Changing a minibinder against a MarR family regulator

The target is a MarR family transcriptional regulator from unclassified Limnohabitans, possibly just one domain of it.

Target sequence: MIADQHKIMARLVELSHWEWANLPLLKTVVGRHVYFSIVHDAIFHASGPTDRSLKQVLNHPEYTDRAVRMKLREMEDEGLITRVYNEKDKRARQIVPTAKLLDLMAKHAENTQKMLEKDFIILERQS

Starting binder sequence: DESDELKKLKRKLAYLVAYNILFKAAIKGDEESIKELKALYKYYMKYFFGDDDDDDEDDDFEYDDVLFVLELKGSNTIIIKNRNGNVIEIILK

Predicted starting complex, target first:
């Protein structure tokens, strides 16, 4: 019946509205790219060497260096990212999320779960 | 009996649910979740950037690193099973 389609669409739309209101960096395509690239790079390489350059992390054929750099500056000004030097490898500068950004991401994930639970029961188990 | 549009929406829901669960665990440092999130991430990013030019999304679920089995039963249940035997069950109320 169409009721299932409506429930799925309604939760996705509500999530988008929450993101728009609470995560202004995600309002633009460039902002979404920079945000997710930095966060996931940090997660995926938390225990490994971090000699990846900023360009390697943020490389995307459709965005200019200027647009990406401006978005990075906005995120730094808002305290969401910071720059660190890795003196053990190459004096390479890398960008890492701050606790503020990680808390915002955790809140986003928690709110996503709460919105989905309005119409869905989500169970996790080991088989 | 199930339309193609509903199947696609259920697939998007499954991706969102799986991503959100893995992400919550990965930011806490769970290494298994980090590995699974890494495998899922390239497909999830397509979901997040899909509103710019995603007119025919015919990508299959079947990934070498992450296996998702989507199953709809008479109880309106979606089952997502990963490569390690972990199961996520989504029940439409």
């Amino acid at each position: 019946m169409i009721a299932d389609q409506h429930k799925i669409m309604a939760r996705l739309v509500e999530l988008s509205h929450w993101e728009w209101a609470n995560l202004p960096l995600l309002k633009t395509v460039v902002g979404r790219h920079v945000y997710f690239s930095i966060v996931h790079d940090a997660i995926f390489h938390a225990s490994g060497p971090t000699d990846r350059s900023l360009k390697q992390v943020l490389n995307h054929p459709e965005y200019t260096d200027r647009a990406v750099r401006m978005k990075l500056r906005e995120m730094e000004d808002e305290g969401l990212i910071t720059r660190v030097y890795n003196e053990k490898d190459k004096r390479a500068r890398q960008i890492v999320p701050t606790a503020k950004l990680l808390d915002l991401m955790a809140k986003h994930a928690e709110n996503t779960q709460k919105m989905l639970e309005k119409d869905f029961i989500i169970l996790e188990r080991q088989s | 009996d199930e339309s193609d549009e509903l199947k696609k929406l259920k697939r998007k829901l499954a991706y969102l649910v799986a991503y959100n669960i893995l992400f919550k665990a990965a930011i806490k440092g769970d290494e298994e979740s980090i590995k699974e999130l890494k495998a899922l991430y390239k497909y999830y990013m397509k979901y997040f950037f899909g509103d710019d030019d995603d007119d025919d999304e015919d990508d299959d679920f079947e990934y070498d690193d992450v296996l998702f089995v989507l199953e709809l039963k008479g109880s309106n249940t979606i089952i997502i099973k990963n490569r390690n035997g972990n199961v996520i069950e989504i029940i439409l109320k």

All structures and effects described here are computed predictions of the binding interface, and none has been measured.

1. Binder E5, in the first helix, only grazes target Q5. Should I expect E5→R to boost binding? No, the prediction is about the same as for the starting design, which remains the current lead. The arginine rests against target Q5 but finds no charged partner, which may be why reversing the charge matters so little.

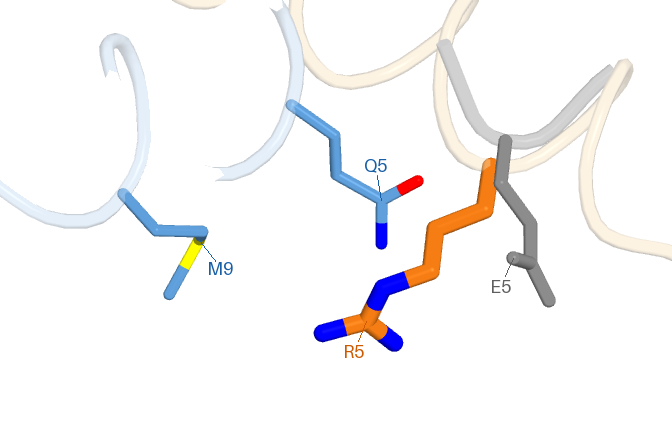
E5→R beside target Q5 and M9, with the old side chain in gray, the new one in orange and target residues in blue. Throughout, dashed lines are the polar contacts of just the one model drawn; the description keeps to bonds found in a majority of the models.

2. Binder V17, in the first helix, packs against target I122. Is V17→R predicted to be harmful or helpful to the complex? Very harmful. No reliable bound arrangement emerges, so there are no new contacts to inspect. A long, charged side chain probably cannot fit where a small hydrophobic one meets the target's strand.

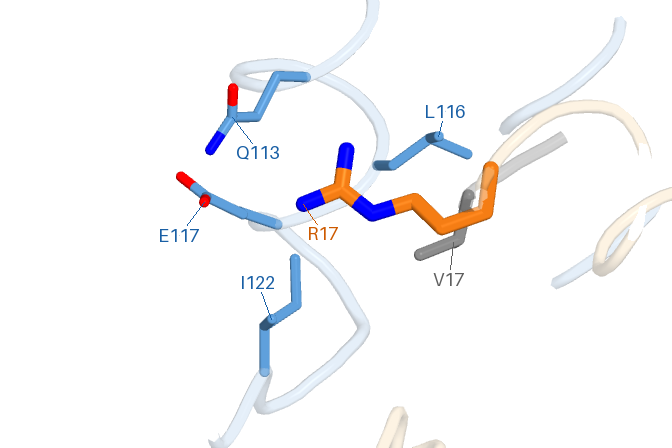
V17→R with target Q113, L116, E117 and I122.

3. Binder Y19, in the first helix, packs against target H40 and hydrogen-bonds to it, while binder I91, in the third strand, pairs its backbone with target I121. Is predicted binding worse or better with Y19→Q + I91→K? Far worse. K91 keeps the backbone pairing, but Q19 leaves H40 and only brushes target F36. Binder K24 also loses its salt bridge to target E110, and binder F23 its contact with target I43. Losing the tyrosine is a plausible cause, though the lysine may share the blame.

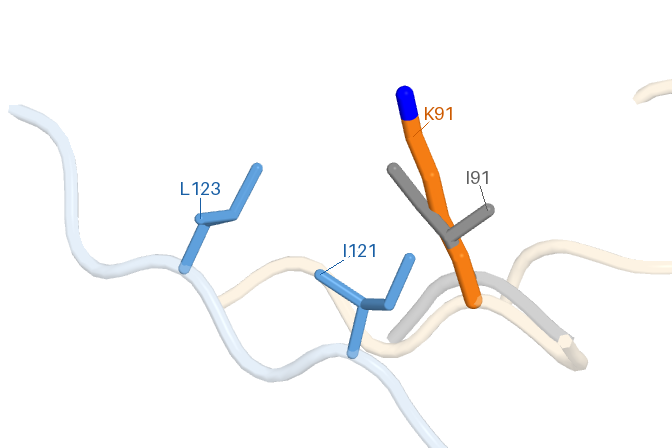
I91→K with target I121 and L123.

4. Binder N86, in the third strand, hydrogen-bonds to target Q126. How would N86→R change the binder's modelled engagement with the target? It strengthens engagement, and this mutant becomes the current lead. The arginine trades that hydrogen bond for a salt bridge with target E124. Its reach and positive charge appear to suit this acidic spot on the target's strand.

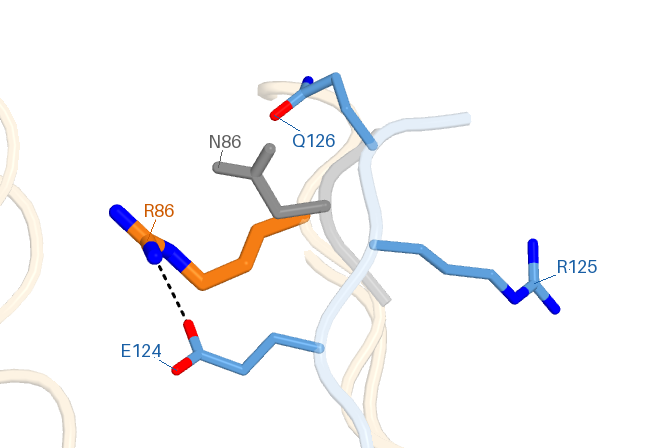
N86→R with target E124, R125 and Q126.

5. Binder Y19 holds target H40, and binder V87 packs against target R125 while pairing with its backbone. Is the Y19→I + V87→F mutant expected to bind worse? Yes, much worse. F87 keeps the pairing and extends its packing to target Q126 and S127, but I19 has no lasting contact with the target. Isoleucine offers neither a ring nor a hydroxyl to H40, which may explain the decline, although a cost from the bulky F87 cannot be excluded.

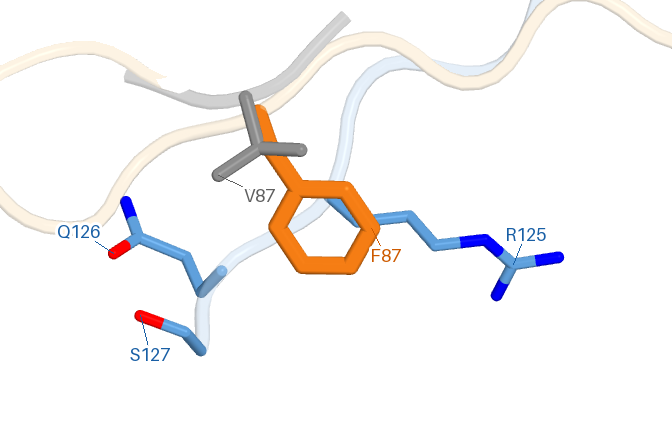
V87→F with target R125, Q126 and S127.

6. Binder F49, in the second helix, lies against target R32, and binder I88, in the third strand, lightly touches target I122, L123 and E124. Should I expect F49→A + I88→D to boost binding? No, a steep decline is predicted. Neither new residue holds a contact, and the binder shifts, bringing its V69 and L70 onto the target's strand while its L16 leaves target L116. Alanine removes a large packing surface and aspartate is a poor strand former, so either could unsettle the fit.

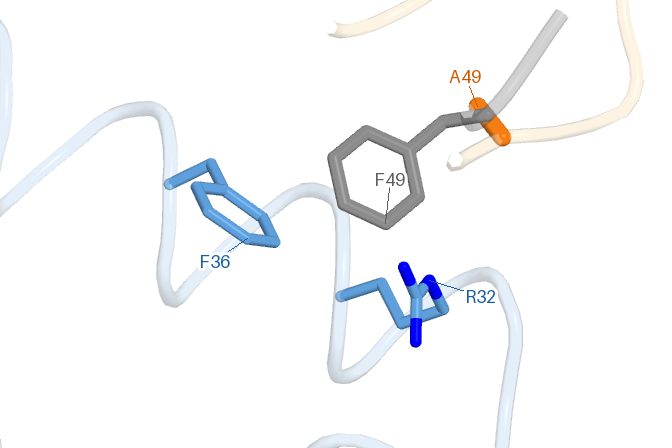
F49→A with target R32 and F36.

7. In the binder's second helix, Y41 packs against target H40 and F44 and hydrogen-bonds to the backbone of target F36, which binder M45 just grazes. Is Y41→H + M45→L harmful or helpful to the modelled complex? Neither; it is roughly neutral, and the current lead stands. H41 keeps the packing and hydrogen-bonds to H40 instead, while L45 brushes target H33. One polar ring seems able to stand in for another here.

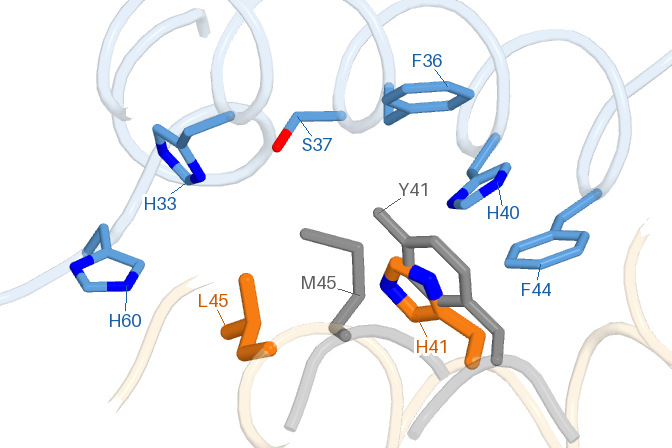
Y41→H + M45→L with target H33, F36, H40 and F44.

8. Binder E2 and D4, near the start of the chain, have no lasting contact with the target. Is predicted binding worse or better with E2→D + D4→K? Neither; it is essentially unchanged. The new residues also stay clear of the target, which probably explains the indifference. The distant salt bridge from binder E89 to target R125 disappears without evident cost.

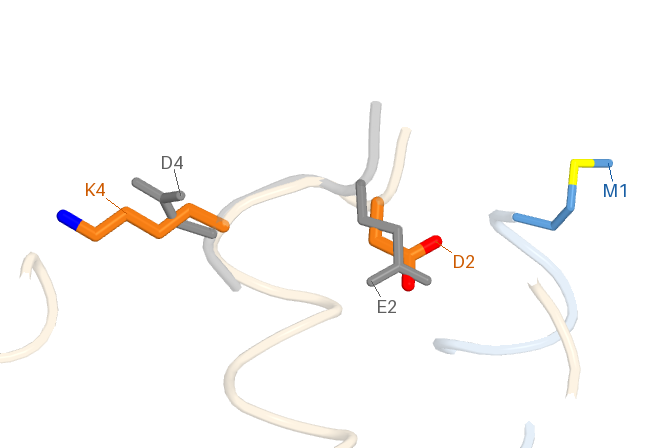
E2→D + D4→K with target M1.

9. Binder A26, in the first helix, just reaches target I43, and binder I90, in the third strand, packs against target F120. How would A26→W + I90→S change predicted engagement? It weakens engagement severely. The model finds no dependable placement for the binder. Tryptophan may be too large for the space beside I43, and serine gives up the hydrophobic surface that met F120, but this mutant cannot separate those effects.

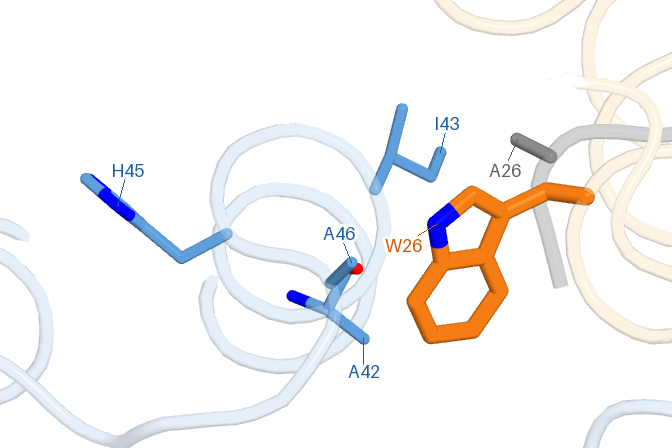
A26→W with target A42, I43, H45 and A46.

10. Binder L9, in the first helix, sits against target Q5, I8 and M9. Is the L9→F mutant predicted to bind worse? No, about equally, so leucine stays. Phenylalanine touches the same residues, suggesting that the patch has room for a larger hydrophobic group but does not reward it.

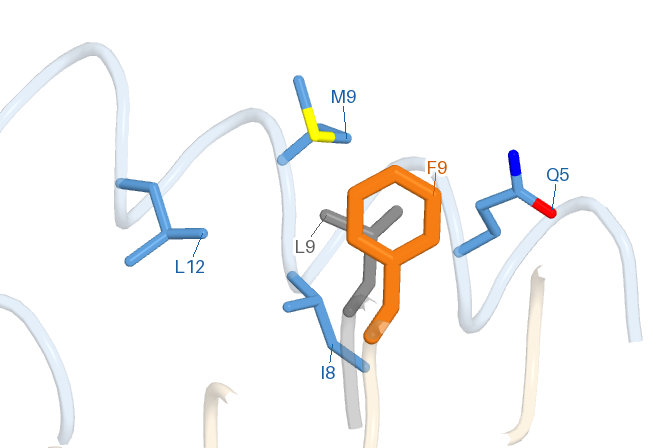
L9→F with target Q5, I8, M9 and L12.

11. Binder R86 forms a salt bridge with target E124, and binder V87 packs and pairs with target R125. Should I expect R86→E + V87→D to boost binding? No, expect a large decline. The salt bridge is gone, and D87 keeps only the backbone pairing. Binder N84 and G85 also lose backbone hydrogen bonds to target Q126 and S127. Repulsion from E124 and aspartate's poor fit to a strand may together fray this end of the pairing.

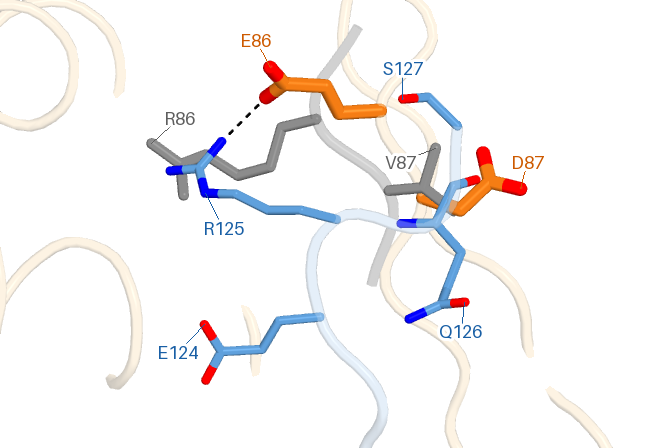
R86→E + V87→D with target E124, R125, Q126 and S127.

12. In the binder's first helix, Y19 engages target H40 and I27 packs against target A106. Is Y19→K + I27→V predicted to be harmful or helpful? Harmful. K19 finds no stable partner, and the shorter V27 only skims target M105. Both changes remove packing against the target's helices, so both may contribute.

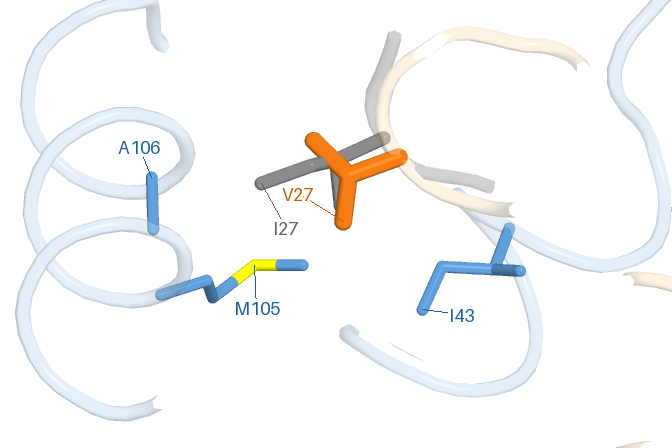
I27→V with target I43, M105 and A106.

13. Binder M45 has only a glancing contact with target F36. Is modelled binding worse or better with M45→V? Neither; it stays about level, and methionine is retained. Valine makes no persistent contact with the target. Together with the tolerated leucine in mutant 7, this suggests that position 45 contributes little.

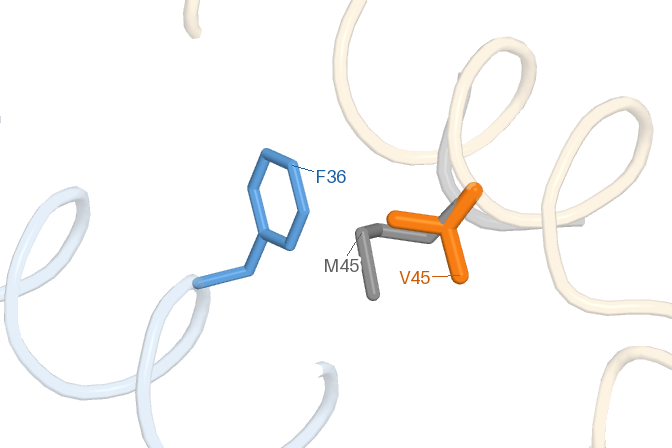
M45→V with target F36.

14. Binder D1, at the tip of the chain, has no regular partner on the target. How would D1→R change predicted engagement? It leaves engagement much as it was. Arginine finds no partner either, so its charge probably has little to act on. The hydrogen bond from binder Y41 to the backbone of target F36 drops out, apparently without penalty.

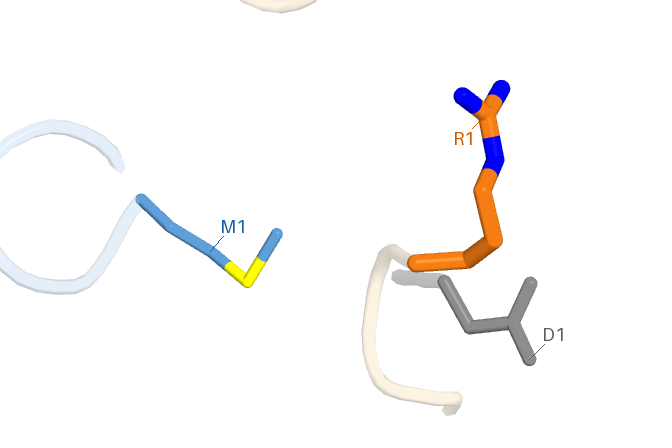
D1→R with target M1.

15. Binder Y19 packs and hydrogen-bonds with target H40, and binder I90 rests on target F120. Is the Y19→M + I90→P mutant expected to bind worse? Yes, far worse. No trustworthy complex is obtained. Proline lacks a backbone NH and tends to disrupt strands, while methionine cannot reproduce the tyrosine's hydrogen bond. As with serine at position 90, weaker packing on F120 is also possible, and neither change can be singled out.

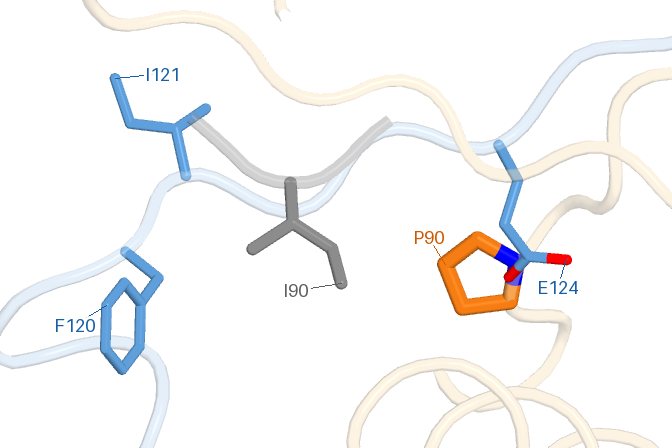
I90→P, laid onto the earlier design's pose, with target F120, I121 and E124.

16. Binder N20, in the first helix, packs against target A109 and T112 and hydrogen-bonds to the backbone of A109. Should I expect N20→I to boost binding? No, expect little change, and asparagine stays. Isoleucine gives up the hydrogen bond but keeps the packing and extends it to target Q113. The added hydrophobic contact may roughly repay the lost polar one.

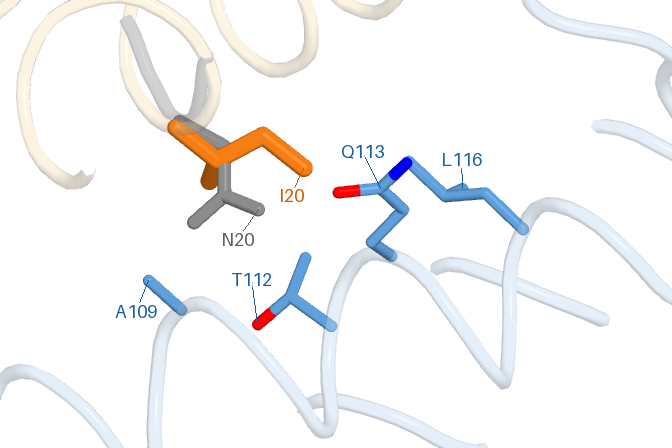
N20→I with target A109, T112, Q113 and L116.

17. Binder I88 makes only light contact with target I122, L123 and E124. Is I88→L harmful or helpful to the predicted complex? Harmful. Leucine packs against E124, and binder Y41 loses a hydrogen bond that mutant 14 could spare, so the contacts do not explain the decline. Isoleucine branches close to the backbone and may support the strand better than either leucine or the aspartate of mutant 6.

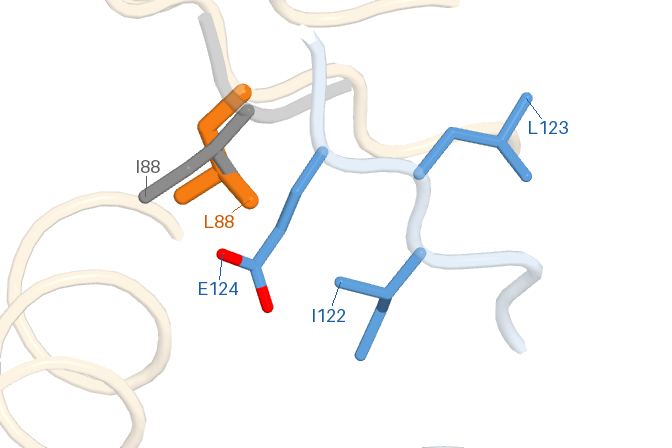
I88→L with target I122, L123 and E124.

18. Binder F49 lies against target R32, and binder L92, at the end of the third strand, packs against target D4 and F120. Is predicted binding worse or better with F49→Y + L92→I? Better, and both changes join R86 in the current lead. Y49 keeps R32, adds packing on target E19 and F36, and hydrogen-bonds to E19. Binder F48 now meets target L12 and L15, while I92 keeps the leucine's partners. The new hydroxyl is an appealing explanation, but isoleucine's preference for strands may also help, and neither change is tested alone.

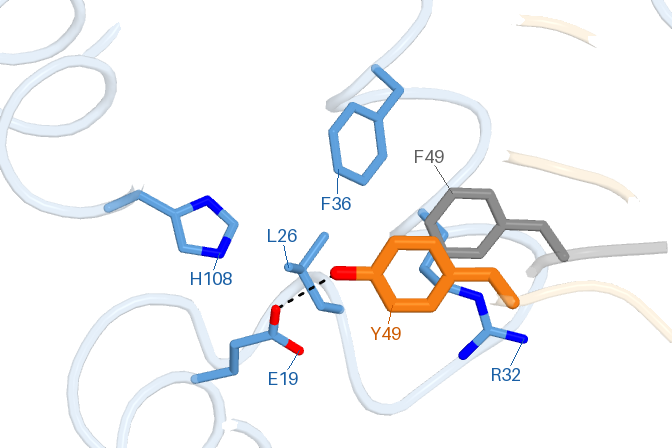
F49→Y with target E19, L26, R32, F36 and H108.

19. Binder K24, in the first helix, packs against target A109, forms a salt bridge with target E110 and hydrogen-bonds to target Q113. Binder K38, in the second helix, rests on target F44. How would K24→R + K38→R change modelled engagement? It leaves engagement about the same, so the lysines stay. R24 keeps A109 and Q113 but loses the salt bridge, while R38 adds a hydrogen bond to the backbone of F44. The loss and gain may offset each other.

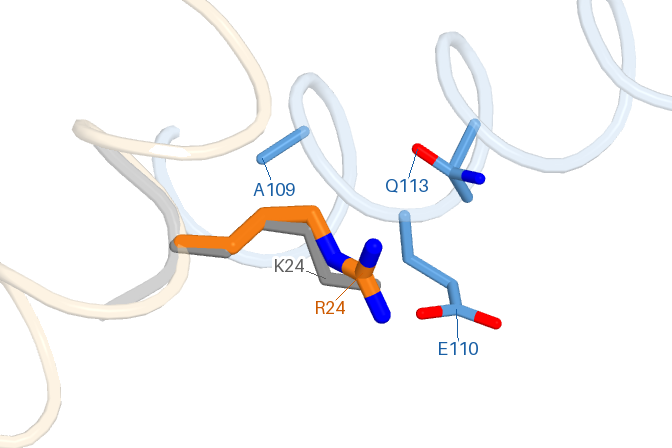
K24→R with target A109, E110 and Q113.

The best design overall is mutant 18, which carries N86→R + F49→Y + L92→I. It has a confidently modelled interface and is predicted to bind better than the starting design.

Final binder sequence: DESDELKKLKRKLAYLVAYNILFKAAIKGDEESIKELKALYKYYMKYFYGDDDDDDEDDDFEYDDVLFVLELKGSNTIIIKNRNGRVIEIIIK

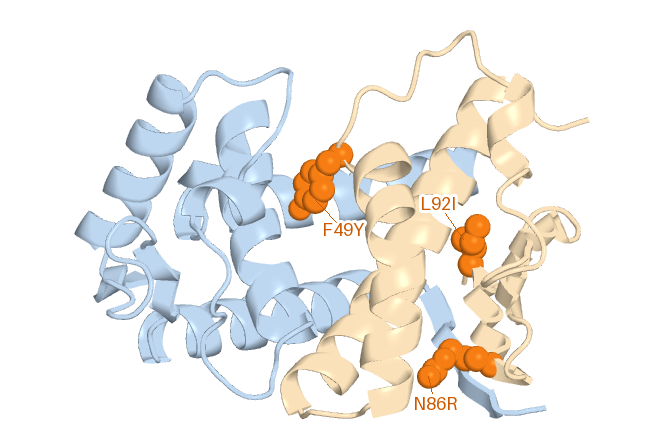
The whole final complex, with the target in pale blue, the binder in pale orange and the side chains that differ from the start as orange spheres.

The predictions favor a binder that pairs a strand with the target's C-terminal stretch, from D119 to S127, and lays two helices against the target's helices. On the binder's strand, they favor arginine at 86 to meet target E124, isoleucine over leucine at 88, and branched hydrophobic residues at 87, 90 and 92, the last two against target F120. Mutants with acidic residues at 86 to 88, or serine or proline at 90, fare badly, though each carries more than one change.

On the binder's helices, the predictions favor a compact hydrophobic residue at 17 against target I122, where arginine alone is very damaging. They also support tyrosine at 19 for target H40 and at 49 for target E19, R32 and F36, and caution against bulk at 26, although this evidence comes from paired changes. Binder L13, L16, F23 and I27 supply further hydrophobic packing in the models. The substitutions tried at the binder's N-terminal end and at positions 9, 20, 24, 38, 41 and 45 are tolerated but bring no predicted gain.